Side-chain replacements in a minibinder against the UPF0303 protein AMD01_03940

Target, the Bacillota UPF0303 protein AMD01_03940 (possibly a single domain of it): MNRLQQKLDDIRKQEEELQFATFTNEMALQLGLSIIQSAREEEKAISVEIIRNGQVLFSHAMDGTSPDQTYWMTRKANVVRRHNHSSYYMRLYNELKERSYFEAYSVSPQEYAVHGGSFPLSIQGVGVIGSITVSGLSQEEDHELAVQGIKNLIKNDKK

Starting binder, 65 residues: MRPRMSPIELEYFLQDLREFVRYAKRRKRGRRAEAAEIVAAWRAILEEHGSEIPPDVEAIFAEYQ

Structure prediction before any mutation:
């Protein structure tokens, strides 16, 4: 089996499974703090932004991060908004297709960054309504921190 | 001037440019003007951030000037 195809399948399953029944402003605070805590426990510095319907519900930059990470986060989140897939999915999808994301969609690197770290905020039965974005580490680490935070919140909020 | 990109973000940014050019060169249709506009976006971002530009990327920019 193609290793790239297997990764794509795994991420698609994440996107299908990691959906919320509801998503409130308080849940965004809890999610953002959980992601930050996970990074702190690993002694890593990140920036986090959670957006729902164009509204920033959570934003934090840990000590040791830099202003360019805000620019990077916005561009990764734009990939999610445009495609309803995580930025890591779109990265690997275009690698599988052996094409440039920017050429395929006629978009500018000034507006889009096709690397992992932004994950769709999805509501069961509705679809994607926003994004959870992490920046500061490798694209794989940024993606995993977002995913793990969502898993933790869903696990704690199964009531 | 904007802050320099972190090393890993710069690595991914330049990877995207190299991939764009590689795939653009594999096409046989005359889309040089479209490619040049998109390549210019990479150059503008690097200039705004004052990032060090590797020789192969300098060559790309010269080619699409």
């Amino acid at each position: 089996m193609n290793r790239l195809q297997q990764k794509l399948d795994d991420i698609r399953k994440q996107e299908e499974e990691l959906q919320f029944a509801t998503f409130t402003n308080e849940m965004a605070l809890q999610l953002g703090l959980s992601i930050i805590q996970s990074a702190r426990e690993e002694e890593k510095a990140i920036s986090v932004e959670i957006i729902r319907n164009g509204q920033v519900l959570f934003s934090h930059a840990m000590d040791g991060t830099s202003p360019d990470q805000t620019y990077w986060m916005t561009r990764k989140a734009n990939v999610v908004r445009r495609h309803n897939h995580s930025s890591y999915y779109m990265r690997l999808y275009n690698e599988l297709k052996e094409r440039s994301y920017f050429e395929a969609y006629s978009v500018s690197p000034q507006e889009y960054a096709v690397h992992g770290g932004s994950f769709p905020l999805s509501i069961q039965g509705v679809g994607v309504i926003g994004s959870i974005t992490v920046s500061g580490l490798s694209q794989e680490e940024d993606h995993e921190l977002a995913v793990q935070g969502i898993k933790n919140l869903i696990k704690n909020d199964k009531k | 001037m904007r802050p320099r990109m972190s090393p890993i973000e710069l690595e991914y940014f330049l990877q995207d440019l190299r991939e764009f050019v590689r795939y653009a060169k594999r096409r046989k249709r005359g889309r040089r003007a479209e490619a040049a506009e998109i390549v210019a976006a990479w150059r503008a971002i690097l200039e705004e951030h004052g990032s060090e530009i590797p020789p192969d990327v300098e060559a790309i920019f010269a080619e699409y000037q």

The target site combines helical residues (including D68, W72, R91, F102, E103 and Q139) with loop residues (including E98 to S100, P109, Q110 and H115). The binder's first helix runs past W72, H115 and R91, and its second lies against P109 and Q110. Residues numbered up to 65 below are the binder's, and higher numbers are the target's.

The structures of the complexes, and the binding effects judged from them, are computed rather than measured. Each trial modifies the baseline, the best design up to that point.

Trial 1 combines Y23E and A41F, and predicted affinity is lower. In the first helix, Y23 packs against target E98, R99 and S100. Glutamate loses the E98 contact and sits near E103, where repulsion may contribute. F41, in the second helix, adds target S108 to its contacts with P109 and Q110.

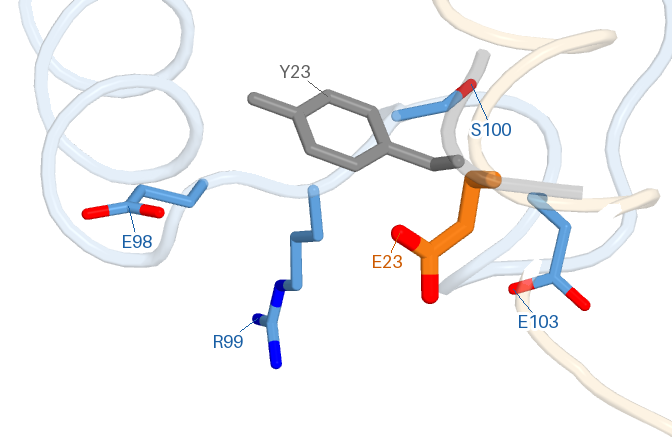
Y23E near target E98, R99, S100 and E103, with the old side chain gray, the new one orange and target residues blue. Dashes in these pictures mark polar contacts in a single prediction; some don't hold up in repeat predictions, and the text doesn't count them.

Trial 2, S6H with E19L, leaves predicted affinity about the same. Loop residue 6 loses its backbone hydrogen bond to target D68. E19, in the first helix, forms a salt bridge with R91 but lies near the like-charged E95. Leucine exchanges both for packing on R99 and S100, possibly an even trade.

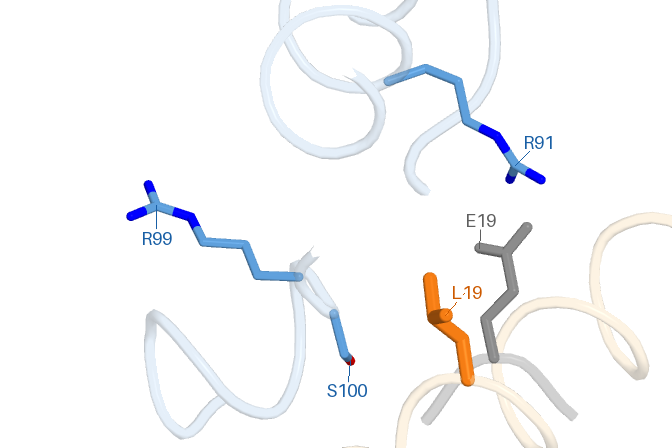
E19L with target R91, R99 and S100.

In trial 3, E9S and E19M give lower predicted affinity. First-helix E9 hydrogen-bonds to target S135 and sits near the acidic D68, whereas serine bonds to D68 and W72. M19 gives up the R91 salt bridge and only grazes S100. Either exchange could be responsible.

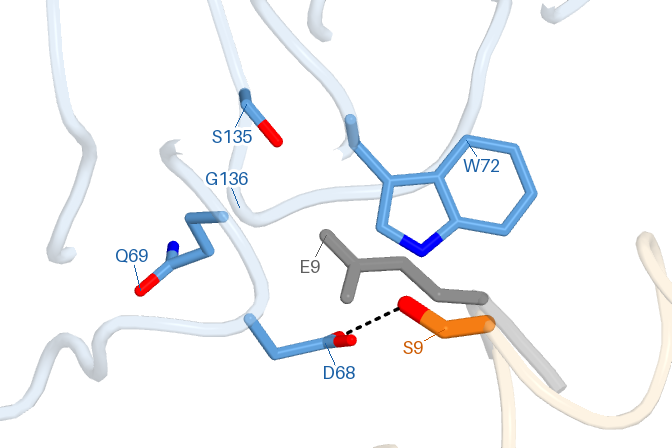
E9S with target D68, W72 and S135.

Trial 4 introduces Y23L and R27Y, and predicted affinity falls. Leucine keeps the same target partners as Y23. Loop residue R27 packs on target E103 and forms a salt bridge with it, while tyrosine merely brushes E98. The lost charge pair is a plausible cause, though a smaller side chain at 23 may also matter.

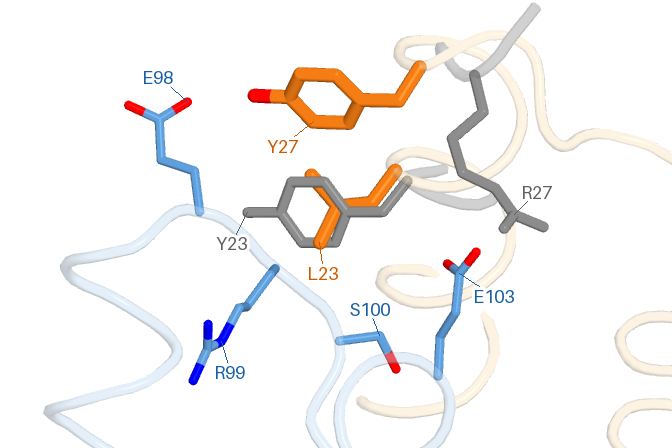
Y23L and R27Y with target E98, R99, S100 and E103.

With I38V and A44I in trial 5, predicted affinity is essentially unchanged. Both second-helix positions make only marginal contact before and after, 38 near target P109 and 44 near Q110, which probably explains the tolerance.

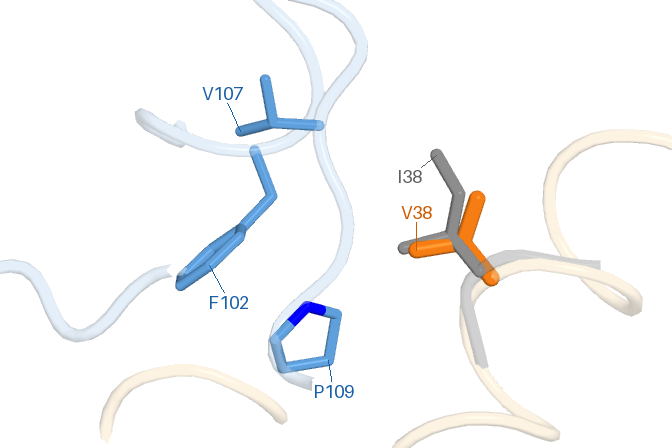
I38V with target F102, V107 and P109.

Trial 6 pairs E9K with E19Q and yields lower predicted affinity. Lysine still packs on target W72, but loses the S135 hydrogen bond and trades one like-charged neighbour, D68, for another, K76. Q19 packs on S100 in place of bridging to R91. Binder P3 and I8 also lose packing, suggesting that the N-terminal end shifts.

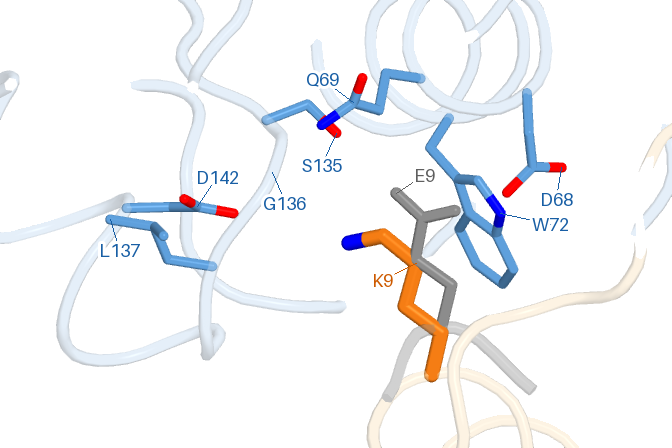
E9K with target D68, W72 and S135.

For Y12E and E19N in trial 7, predicted affinity is lower. The ring of first-helix Y12 packs on target H115, S138 and Q139, and its side chain or backbone hydrogen-bonds to H115 and Q139. Glutamate retains only a bond to Q139, so lost aromatic packing is a likely cost. N19 forfeits the R91 salt bridge.

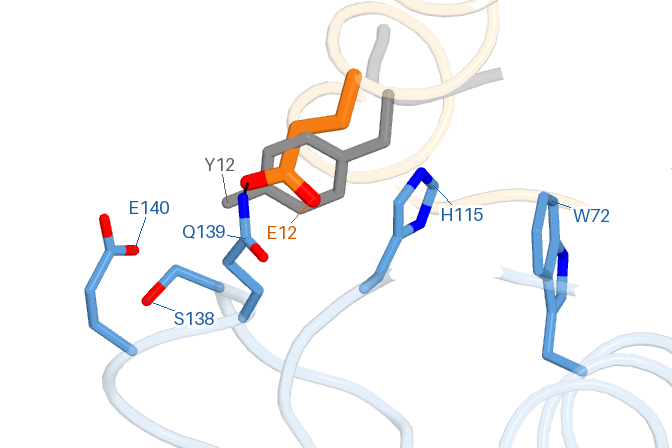
Y12E with target H115, S138 and Q139.

Trial 8 combines Y12E with E19R, and predicted affinity again falls below the baseline. E12 now packs on target H115 as well as bonding to Q139, but covers less of the site than tyrosine. R19 rests on S100 and cannot pair with the positive R91. Because position 19 also changes in both trials, the cost of Y12E is not isolated.

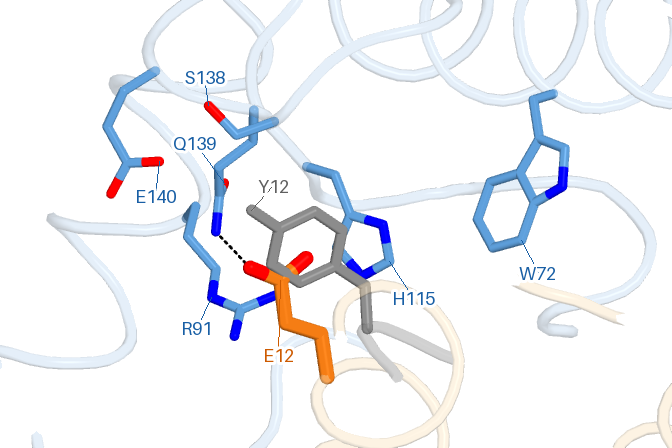
Y12E with target R91, H115 and Q139.

Trial 9 makes F13V and W42F, and predicted affinity is higher. Both smaller side chains keep their target partners: W72 for V13 in the first helix, and F102 and P109 for F42 in the second. Binder R31 gains packing and a salt bridge with E103. Less bulk may let the helices settle better, although neither replacement can be credited alone. Both enter the baseline.

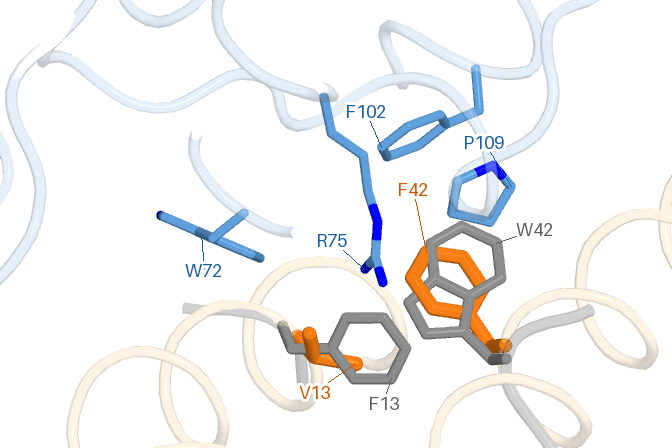
W42F and F13V with target W72, F102 and P109.

In trial 10, V13M with E19M lowers predicted affinity. M13 still packs on target W72, but binder Y12 loses its own contact with that ring, perhaps through crowding. M19 again abandons R91 with little packing in return.

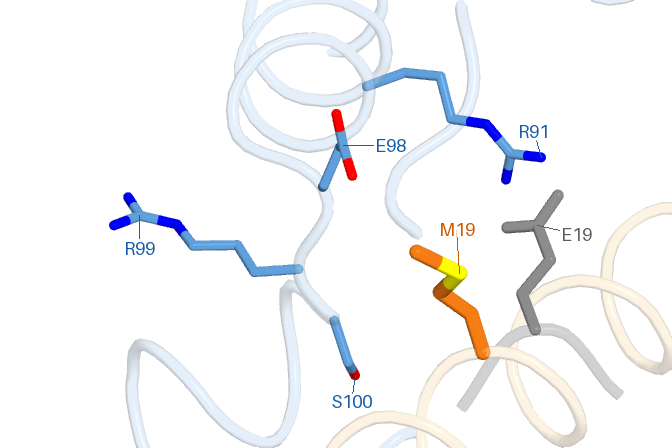
E19M with target R91, R99 and S100.

Trial 11, G30T and E48R, has little effect on predicted affinity. T30 gives the binder's loop a new hydrogen bond to target E103, while E9 loses its bond to S135. Second-helix residue 48 stays peripheral, grazing Y71 instead of Q110. The baseline is retained.

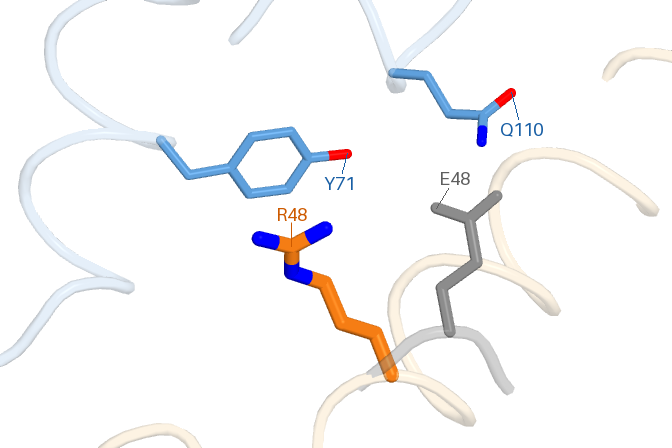
E48R with target Y71 and Q110.

F20Y and I38T, in trial 12, leave predicted affinity roughly level. First-helix Y20 adds target F102 to the S100 and E103 contacts of phenylalanine. The smaller, polar T38 largely gives up the packing that I38 now makes on F102 and E103, and binder R26 loses its salt bridge to E98. Gains and losses may cancel.

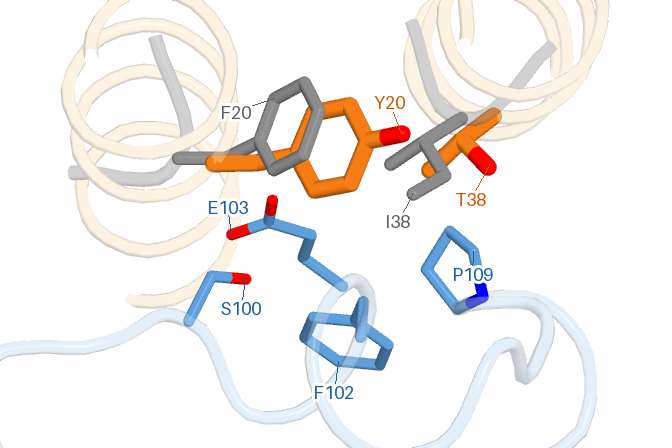
F20Y and I38T with target S100, F102, E103 and P109.

Trial 13 combines D16V and R27Y, and predicted affinity is far lower. No reliable bound arrangement emerges, so the new contacts are unknown. In the baseline, first-helix D16 forms a salt bridge with target R91, hydrogen-bonds to H115 and packs on F102 and H115. Valine can make neither polar interaction. R27Y removes a bridge to E103 but was less damaging in trial 4, which points to D16V without isolating it.

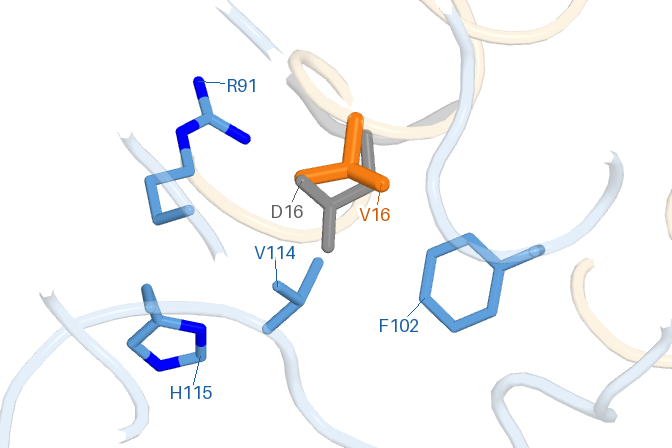
D16V with target R91, F102 and H115.

With P3R and Y23F in trial 14, predicted affinity stays about the same. Near the N-terminus, arginine loosens the contact that proline makes with target P67. F23 preserves packing on E98, R99 and S100, suggesting that the tyrosine hydroxyl is dispensable.

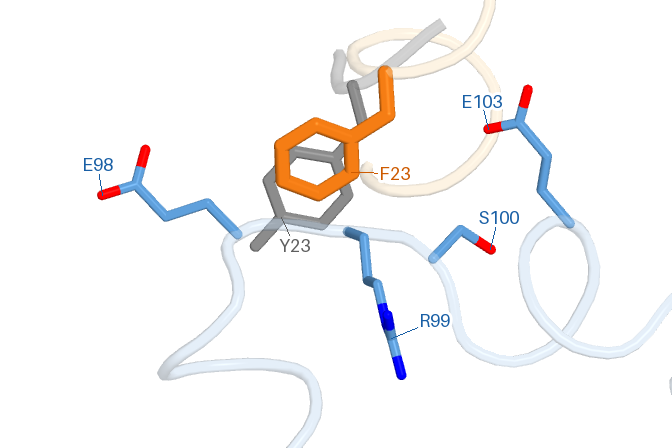
Y23F with target E98, R99, S100 and E103.

Trial 15 introduces Y12S and I45W, and predicted affinity drops sharply. The complex cannot be modelled with confidence. Serine removes the ring that packs on target W72, H115 and Q139, while tryptophan adds considerable bulk where second-helix I45 meets P109 and Q110. A cavity, a clash or both could account for the result.

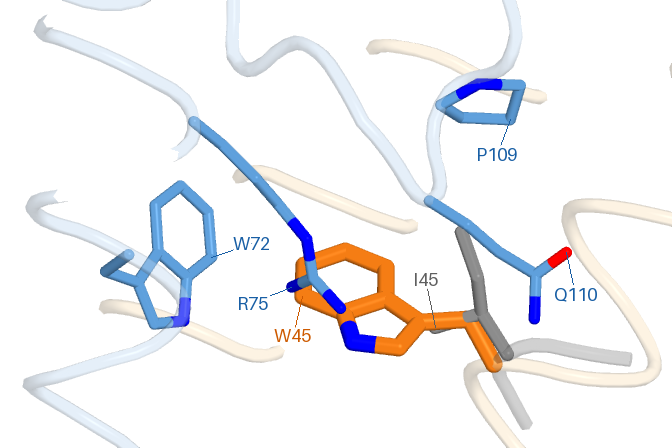
I45W with target W72, P109 and Q110.

For S6N and F20L in trial 16, predicted affinity is higher. N6 loses the backbone hydrogen bond to target D68, and L20 keeps the contacts with S100 and E103. Binder I8 moves from S138 to L137, I38 gains P109, and R31 loses its salt bridge. These contacts offer no clear explanation, though the added nonpolar packing may help. Both replacements are carried forward.

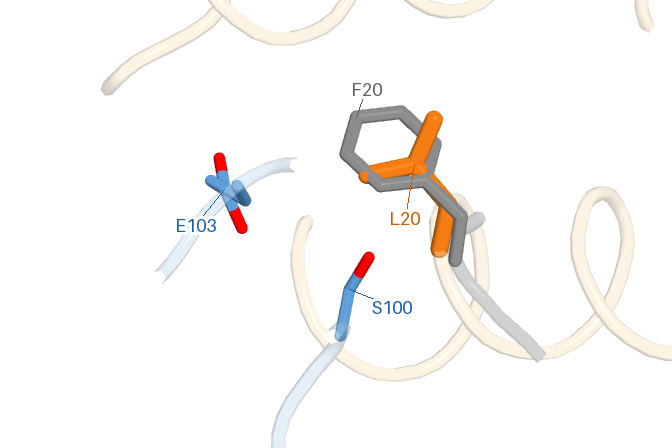
F20L with target S100 and E103.

Trial 17 pairs I8Y with A41G, with no appreciable change in predicted affinity. First-helix Y8 packs on target S138 as well as L137, while glycine removes the methyl group resting on P109 and Q110. The effects may offset each other, and neither replacement is kept.

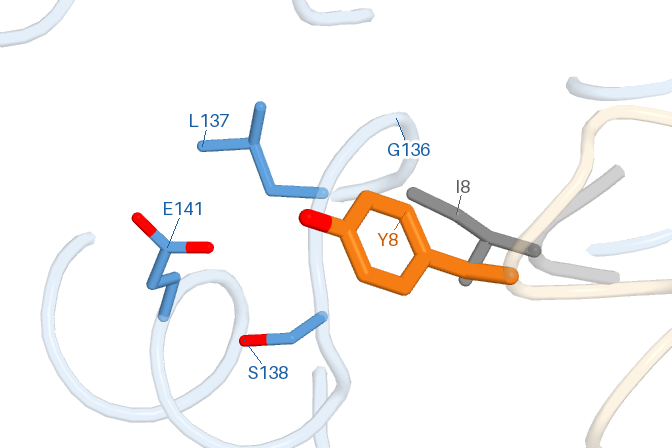
I8Y with target G136, L137 and S138.

The best design is that of trial 16, carrying S6N, F13V, F20L and W42F. Its interface is modelled with confidence, and its predicted affinity is far higher than that of the starting binder.

Final binder: MRPRMNPIELEYVLQDLRELVRYAKRRKRGRRAEAAEIVAAFRAILEEHGSEIPPDVEAIFAEYQ

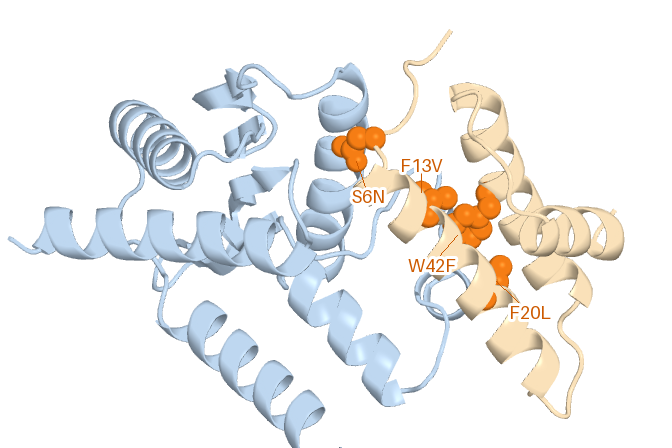
The final complex, with the target pale blue, the binder pale orange and side chains that differ from the start shown as orange spheres.

Since every trial changes two positions, preferences at single positions remain inferences. The predictions favor a first helix with tyrosine at 12 against target W72, H115 and Q139, aspartate at 16 facing R91 and H115, and an aromatic ring at 23 along E98 to S100. They also favor keeping glutamate at 9 near S135 and arginine at 27 opposite E103. Glutamate at 19 is the safer choice beside R91, although a design with leucine there holds level.

At the packing positions, the predictions favor moderate nonpolar side chains: V13 on target W72, L20 on S100 and E103, F42 on F102 and P109, and I45 on P109 and Q110. Binder positions 3, 30, 44 and 48 appear more permissive. The changes to avoid are those in the designs with the lowest predicted affinity: loss of the carboxylate at 16 or the arginine at 27, loss of the ring at 12, and tryptophan at 45. A negative charge at 23, close to target E103, also appears unfavorable.